# Substitutions in a minibinder against a Planctomycetota carrier domain-containing protein

The target is a carrier domain-containing protein from Planctomycetota, and the sequence used may be just one of its domains.

Target sequence: MSNQVIDASTILSWLQNRISQELGCTVDEVDFDQPLDLLGLDSVSLLWIAGELAEWLKIEITTSMVFEDTSLPVLSQKTYALYVASNSAT

Starting design, a 78-residue minibinder: SSEDREKLSEIFFRLVRYMRSGGEDAEELLNEIEIAVDNNEDPDFEALKEIVRLLKRRGPNDPEVEELLKEYIEDFIQ

Folding the sequences together gives this model.
């Protein structure tokens, strides 16, 4: 296991696994390069997963952040930026 | 209004965080949620007050409360 460093790629992997779980399939069965609204998640499920992401990283996420970005890699980058900002406030 | 929607979204995310916290920091988080909901006089927040009350009685891992919260936010963000 790596050094447990959380970066955008770690966040992306977490989201891919969590979304696959929500859809009832494996990560191989989903094209994560599509816009989020084409993955088969409804808005409530996406908000729910965003809340779980916020709990994991202890950050505050808004609906603007979740719904303005249409791809998982972009969401992962924005989430990482909030995570870094939160950690530097200590 | 858009300001009310933002407040409701913040409360929704905090409720999800509470339900997923596993109880460790949940007491502090639930207290923050109660304050936010109780300080809001908008009738759109009444269902959230009931959800908070249920979470206090049943704890964070109740699938029936989870479904109620999902139904609430679905009706709201439509």
């Amino acid at each position: 296991m790596s050094n447990q460093v959380i970066d955008a790629s770690t966040i992306l992997s977490w989201l891919q696994n969590r979304i696959s779980q929500e859809l009832g399939c494996t990560v191989d069965e989903v094209d994560f390069d599509q816009p989020l609204d084409l993955l088969g998640l409804d808005s409530v499920s996406l908000l729910w997963i965003a809340g779980e992401l916020a709990e994991w990283l202890k950050i505050e996420i808004t609906t603007s952040m979740v719904f303005e970005d249409t791809s998982l890699p972009v969401l992962s980058q924005k989430t990482y930026a909030l995570y870094v900002a939160s950690n530097s406030a200590t | 209004s858009s300001e009310d929607r933002e407040k409701l979204s913040e409360i929704f995310f905090r409720l999800v965080r509470y339900m997923r916290s596993g109880g460790e920091d949940a007491e502090e988080l639930l207290n923050e949620i109660e304050i936010a909901v109780d300080n809001n006089e908008d009738p759109d927040f009444e269902a959230l007050k009931e959800i908070v009350r249920l979470l206090k009685r049943r704890g964070p891992n109740d699938p029936e409360v989870e479904e109620l919260l999902k139904e609430y936010i679905e009706d709201f963000i439509q």

The site centred on the target helix bearing V44, L47, W48 and G51, with the acidic E52, E55 and E60 toward one end and I61, T62 and T63 alongside. The binder covered it with helices 1 and 4. All structures and outcomes here were computed by prediction, and none was measured.

## Round 1: S9F, R17K and R20M

Together, S9F, R17K and R20M were predicted to destabilize the complex severely, and no reliable pose emerged. In helix 1 of the starting design, S9 had grazed target T63, R17 had formed salt bridges with target E55 and E60, and R20 had paired with E52 while lying against W48. Disturbing those charge pairs may have been costly, but so might the added bulk at position 9.

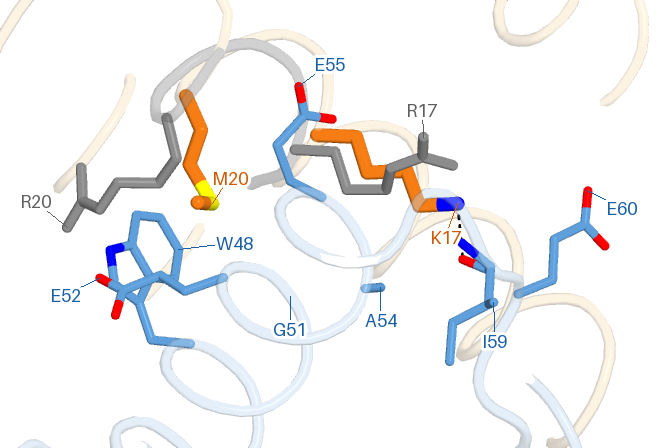
R17K and R20M near target W48, E52, E55 and E60, with old side chains in gray, new ones in orange and target residues in blue. Dashes in these pictures mark polar contacts in a single prediction; the text follows the consensus of the predictions, so the two can differ.

## Round 2: R14Y, L69A and K70Y

Predicted affinity was far lower with R14Y, L69A and K70Y. Binder R14 had no consistent contact, whereas in helix 4, L69 had rested on target W48 and K70 on V44 and W48. Shrinking one and making the other aromatic could have spoiled that packing, although the variant's placement was too uncertain to tell.

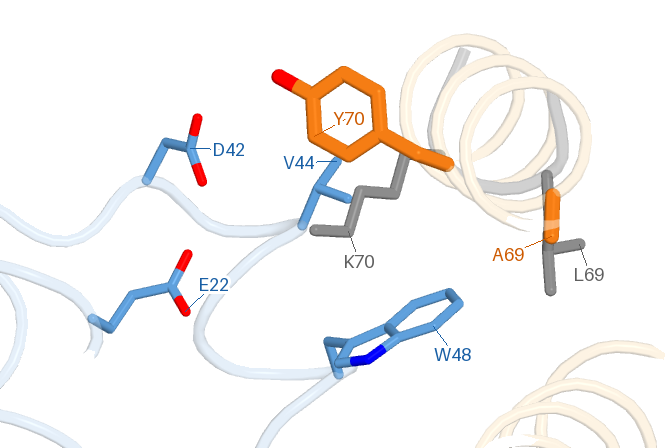
K70Y and L69A, overlaid on the earlier pose, with target D42, V44 and W48.

## Round 3: F12V

With F12V, the modelled interface deteriorated. The binder's phenylalanine in helix 1 had covered target L47 and W48, while valine only brushed L47. Valine is also hydrophobic, so the likely problem was its shorter reach.

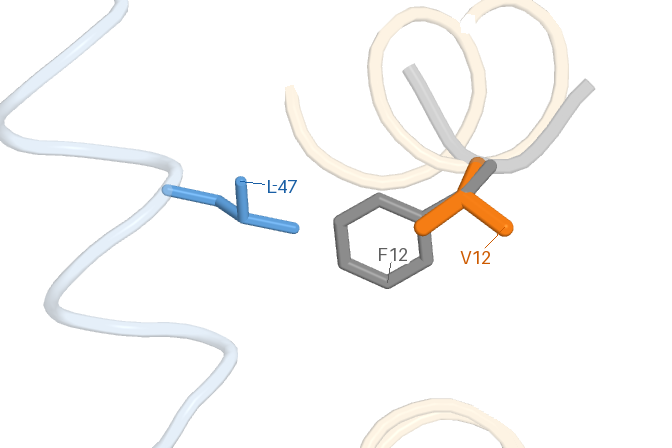
F12V beside target L47, with the old binder superposed on the new pose.

## Round 4: E24V

E24V left predicted affinity essentially unchanged. Neither side chain at this binder loop position engaged the target consistently. Binder E66 picked up a contact with target V44, to no evident benefit, and the starting design remained the current lead.

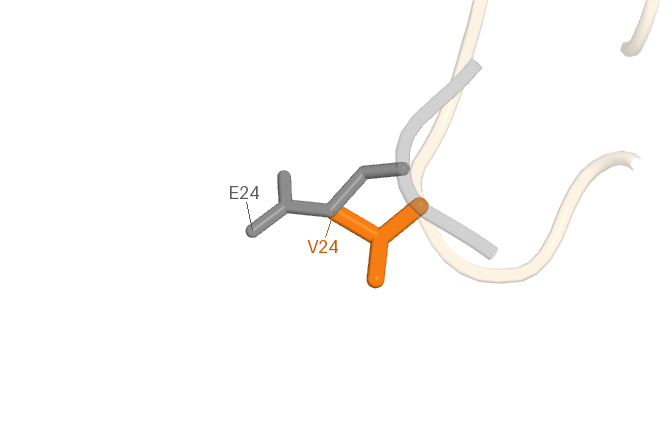
E24V, with the old binder superposed on the new pose and no target residue near enough to draw.

## Round 5: R17V

The single substitution R17V was predicted to destabilize the complex greatly. Binder R17 had lain against target A54 and reached the carboxylates of E55 and E60, and without it the binder could not be placed with confidence. Valine is short, uncharged and a poorer helix former, and any of those properties could have contributed.

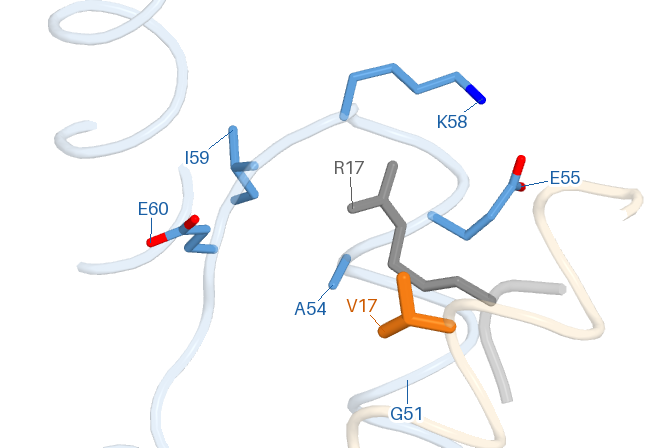
R17V with target A54, E55 and E60.

## Round 6: E6D

After E6D, the modelled interface was about as good as before. The glutamate in binder helix 1 had only skimmed target T63, and the shorter aspartate made no lasting contact. That marginal touch apparently mattered little, and the substitution was not kept.

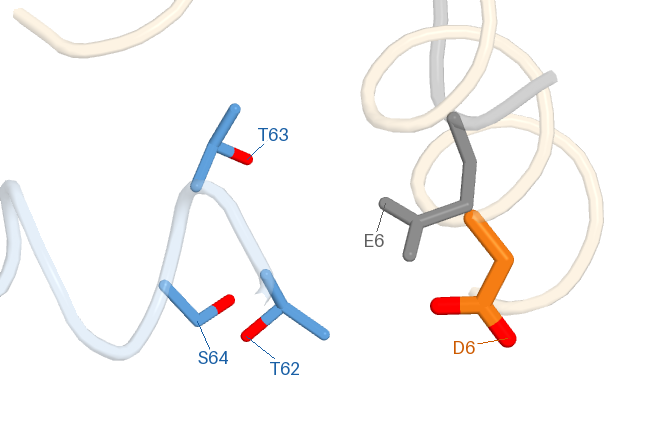
E6D near target T62, T63 and S64.

## Round 7: E66I

Predicted affinity fell with E66I. In binder helix 4, E66 had leaned on target W48, but isoleucine had no stable contact with the target. A hydrophobic residue might seem a natural partner for tryptophan, yet this short, branched one probably could not span the gap.

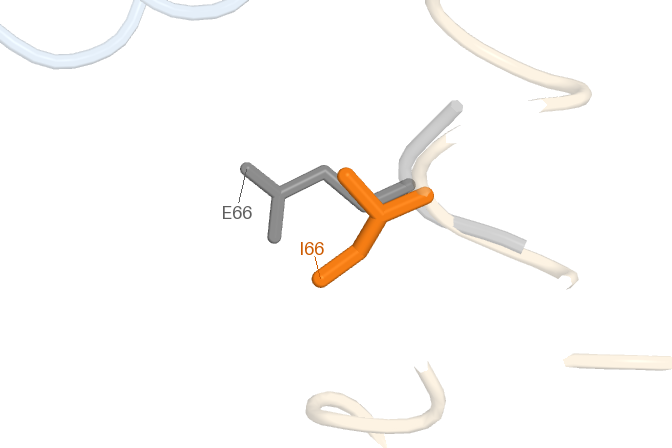
E66I, with the old binder superposed on the new pose and no target residue within drawing range.

## Round 8: E6T, R17M and R20Y

The combination of E6T, R17M and R20Y made the modelled interface deteriorate sharply, leaving no trustworthy pose. Binder E6 had been peripheral, but R17 and R20 had supplied the salt bridges to target E52, E55 and E60. Removing both positive charges was a plausible cause, consistent with round 5, though the individual effects could not be separated.

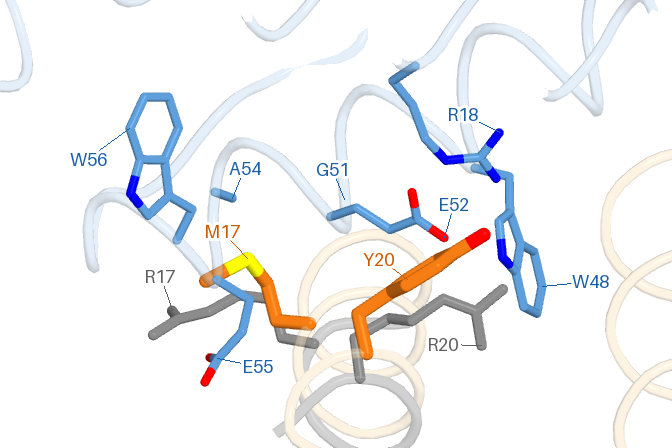
R17M and R20Y, overlaid on the earlier pose, with target W48, E52, A54 and E55.

## Round 9: M19V

M19V gave a much lower predicted affinity. The methionine in binder helix 1 had packed against target W48, and the valine variant had no dependable pose. A long, flexible side chain can mould itself to an indole ring, which valine may have been too short and rigid to do.

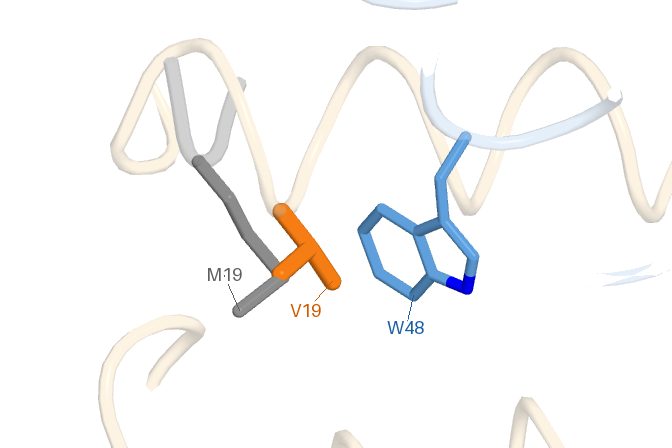
M19V next to target W48.

## Round 10: S21N, D44L and E71S

S21N, D44L and E71S were predicted to stabilize the complex substantially. At the end of binder helix 1, S21 had barely reached target E55, whereas N21 lay against W48. Binder positions 44, in helix 3, and 71, in helix 4, had no regular target contact before or after.

Elsewhere, binder E66 gained packing with target V44, and binder F76 with target T63, suggesting that the binder had settled differently on the site. No substitution could be credited alone, and all three were carried forward in the new lead.

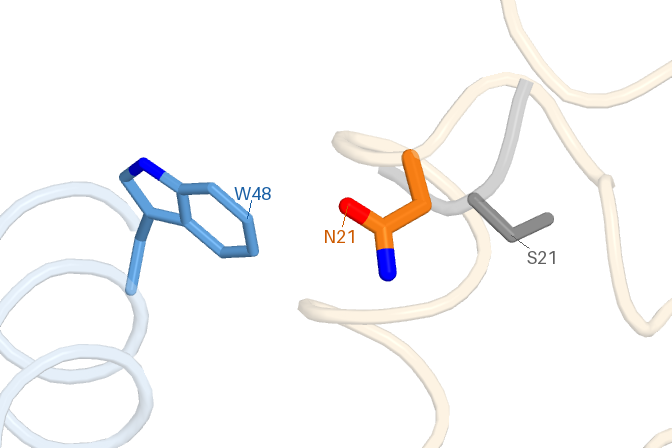
S21N beside target W48, with the old binder superposed on the new pose.

## Round 11: N21F, E66T and F76N

When N21F, E66T and F76N were introduced, predicted affinity dropped steeply. In the current lead, these binder residues had touched target W48, V44 and T63, respectively. All three contacts were put at risk together, and without a credible pose the loss could not be traced to any one of them.

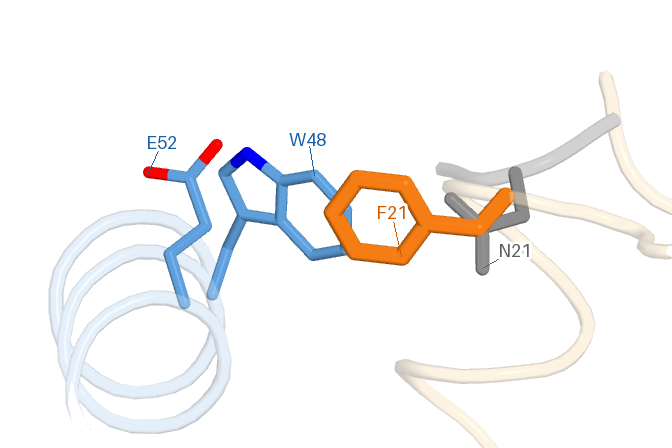
N21F, overlaid on the earlier pose, with target W48 and E52.

## Round 12: F13W

The modelled interface deteriorated badly with F13W. Binder F13, in helix 1, had occupied a pocket lined by target L47, A50, G51, I61, T62 and T63. The tryptophan variant could not be positioned reliably, perhaps because its larger ring system was difficult to accommodate there.

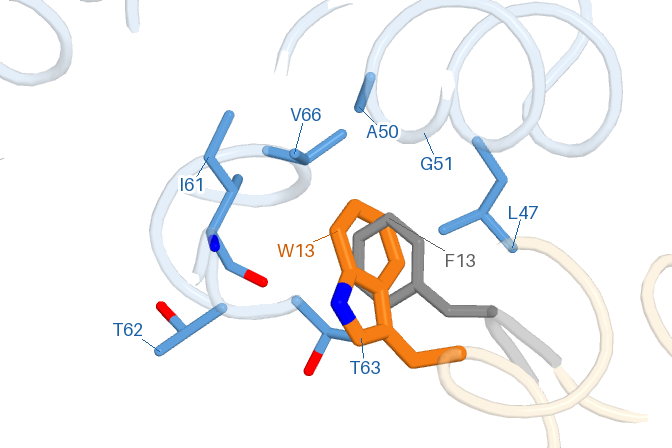
F13W among target L47, A50, G51, I61, T62 and T63.

## Round 13: F13I

F13I was predicted to destabilize the complex strongly. Isoleucine still touched target L47 and T62 but lost phenylalanine's contacts with A50, G51, I61 and T63. The smaller, branched side chain seemed to leave much of the pocket unfilled.

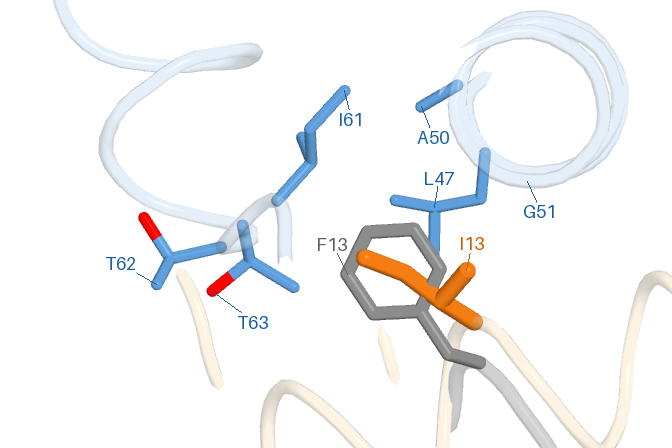
F13I among target L47, A50, G51, I61, T62 and T63.

## Round 14: E66R

Predicted affinity rose with E66R. Binder E66 had simply packed against target V44. Arginine retained that contact and added a salt bridge to target D42 and a hydrogen bond to S45. Reversing the charge likely suited this acidic edge of the site, with the arginine's aliphatic stem covering the valine and its guanidinium group reaching the polar residues.

Other contacts shifted too. Binder R20 gained packing with target E52 and a salt bridge to E55, and L69 met V44. Binder V16 lost target V44, while R17 and N21 both left W48, so the N21 contact from round 10 appeared dispensable. E66R joined the current lead.

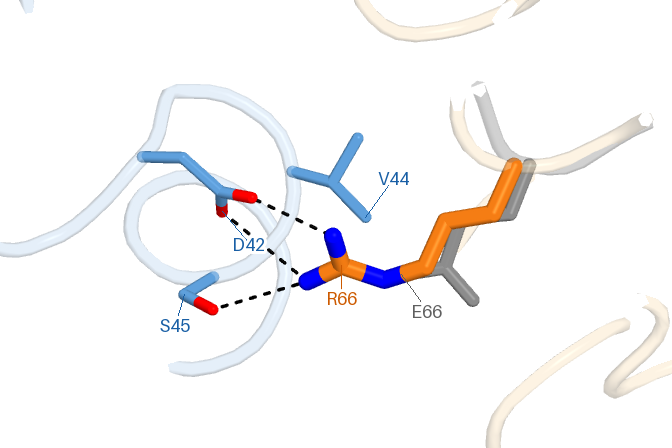
E66R with target D42, V44 and S45.

## Round 15: F13W

On the lead containing R66, F13W produced a far lower predicted affinity. This time there was a pose to inspect: tryptophan kept all of phenylalanine's pocket contacts, reached target V66 and formed a hydrogen bond to the I61 backbone. However, binder S9 lost its hydrogen bond to the backbone of target T63. The larger ring may have pushed the neighbouring surfaces out of alignment, but the contacts alone did not account for so large a decline.

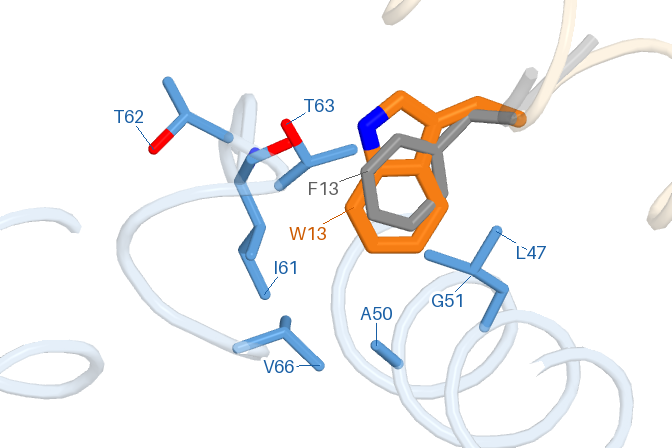
F13W with target L47, A50, G51, I61, T63 and V66.

## Round 16: R66K

With the conservative substitution R66K, the modelled interface deteriorated. Lysine in the binder still lay against target V44, but the salt bridge to D42 and hydrogen bond to S45 disappeared. Positive charge alone seemed insufficient, since arginine's longer reach and broad guanidinium group let it engage both partners at once.

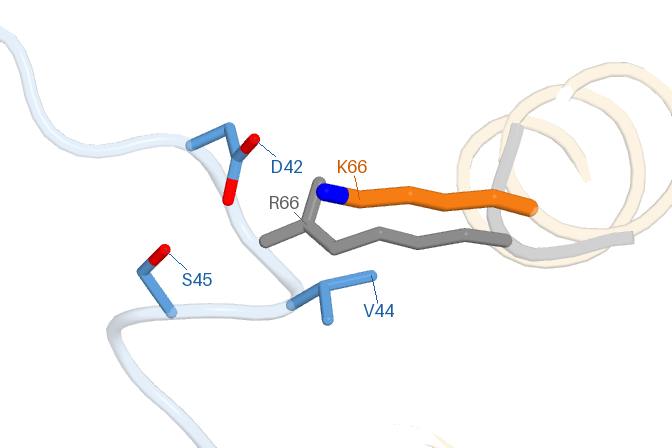
R66K with target D42, V44 and S45.

## Round 17: V16L

V16L was predicted to stabilize the complex. In binder helix 1, leucine contacted target L47 and W48, just as valine had. Binder M19 gained packing with W48 and K70 with V44, while L69 lost V44. Leucine's extra carbon may have filled the space more snugly, and its greater helix propensity may also have helped. The substitution was carried forward.

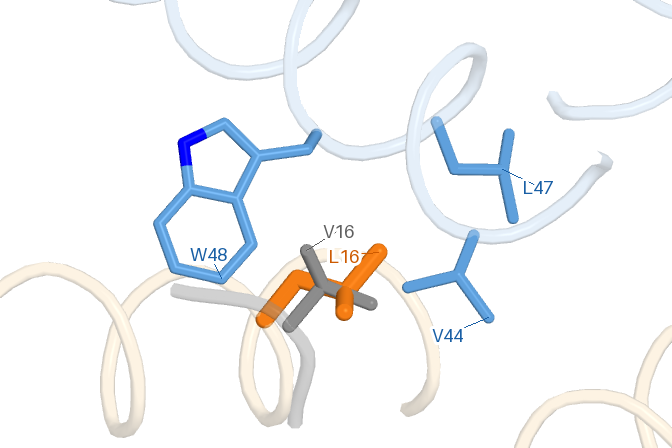
V16L with target V44, L47 and W48.

## Round 18: F13I

Predicted affinity was much lower when F13I was applied to the lead containing L16. Of the pocket residues that phenylalanine had touched, isoleucine reached only target T62 and T63. The damage extended to both binder helices: R20 lost its hydrogen bond to the target W48 backbone, R66 its salt bridge to D42, and I73 its packing with S43. This suggested that F13 helped to seat the whole binder.

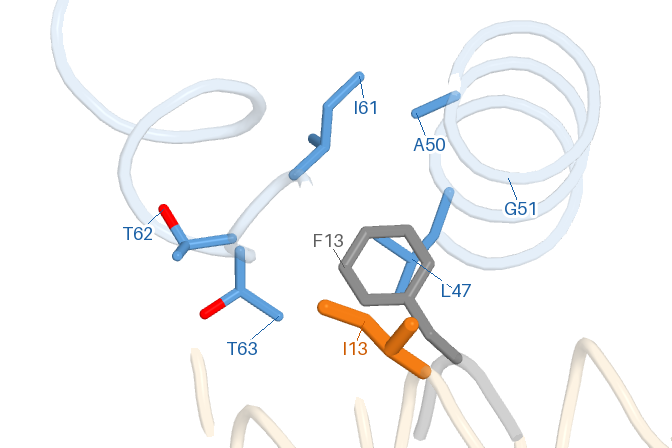
F13I with target L47, A50, G51, I61, T62 and T63.

## The final design

The best design was the lead from round 17, carrying V16L, S21N, D44L, E66R and E71S. Its interface was modelled with confidence, and its predicted affinity was far higher than that of the starting design.

Final sequence: SSEDREKLSEIFFRLLRYMRNGGEDAEELLNEIEIAVDNNEDPLFEALKEIVRLLKRRGPNDPEVRELLKSYIEDFIQ

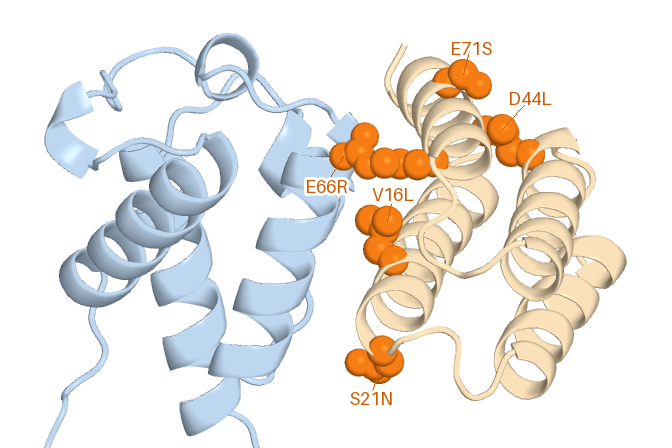
The whole final complex, with the target in pale blue, the binder in pale orange and side chains that differ from the start as orange spheres.

## What this target wants from a binder

The predictions favor phenylalanine at binder position 13, in the pocket formed by target L47, A50, G51 and I61 to T63. Both tryptophan and isoleucine fared far worse, each in two backgrounds. Around target L47 and W48, they favor hydrophobic side chains with enough reach: leucine at binder position 16 and methionine at 19. F12 also outperformed valine in the starting design, although it was not among the final contacts.

At the acidic edges, the predictions favor arginine. Binder R66 engaged target D42, V44 and S45 in a way that glutamate, isoleucine and lysine did not. At the other end, R17 lay against target E55, while R20 formed a salt bridge with it and a hydrogen bond to the W48 backbone. Every variant replacing either fared far worse, although R20 was never changed alone.

The rest of the modelled interface came from binder S9, hydrogen bonded to target T63, and from K70, I73, F76 and I77, which together covered target D42 to V44, L47, T63 and F67. Their individual contributions were not isolated. Binder E10 remained close to the like-charged target E60, a possible repulsion that went untested.

The predictions argue against resizing F13, stripping positive charge from the acidic edges, or putting short, β-branched residues where a longer side chain has to reach W48.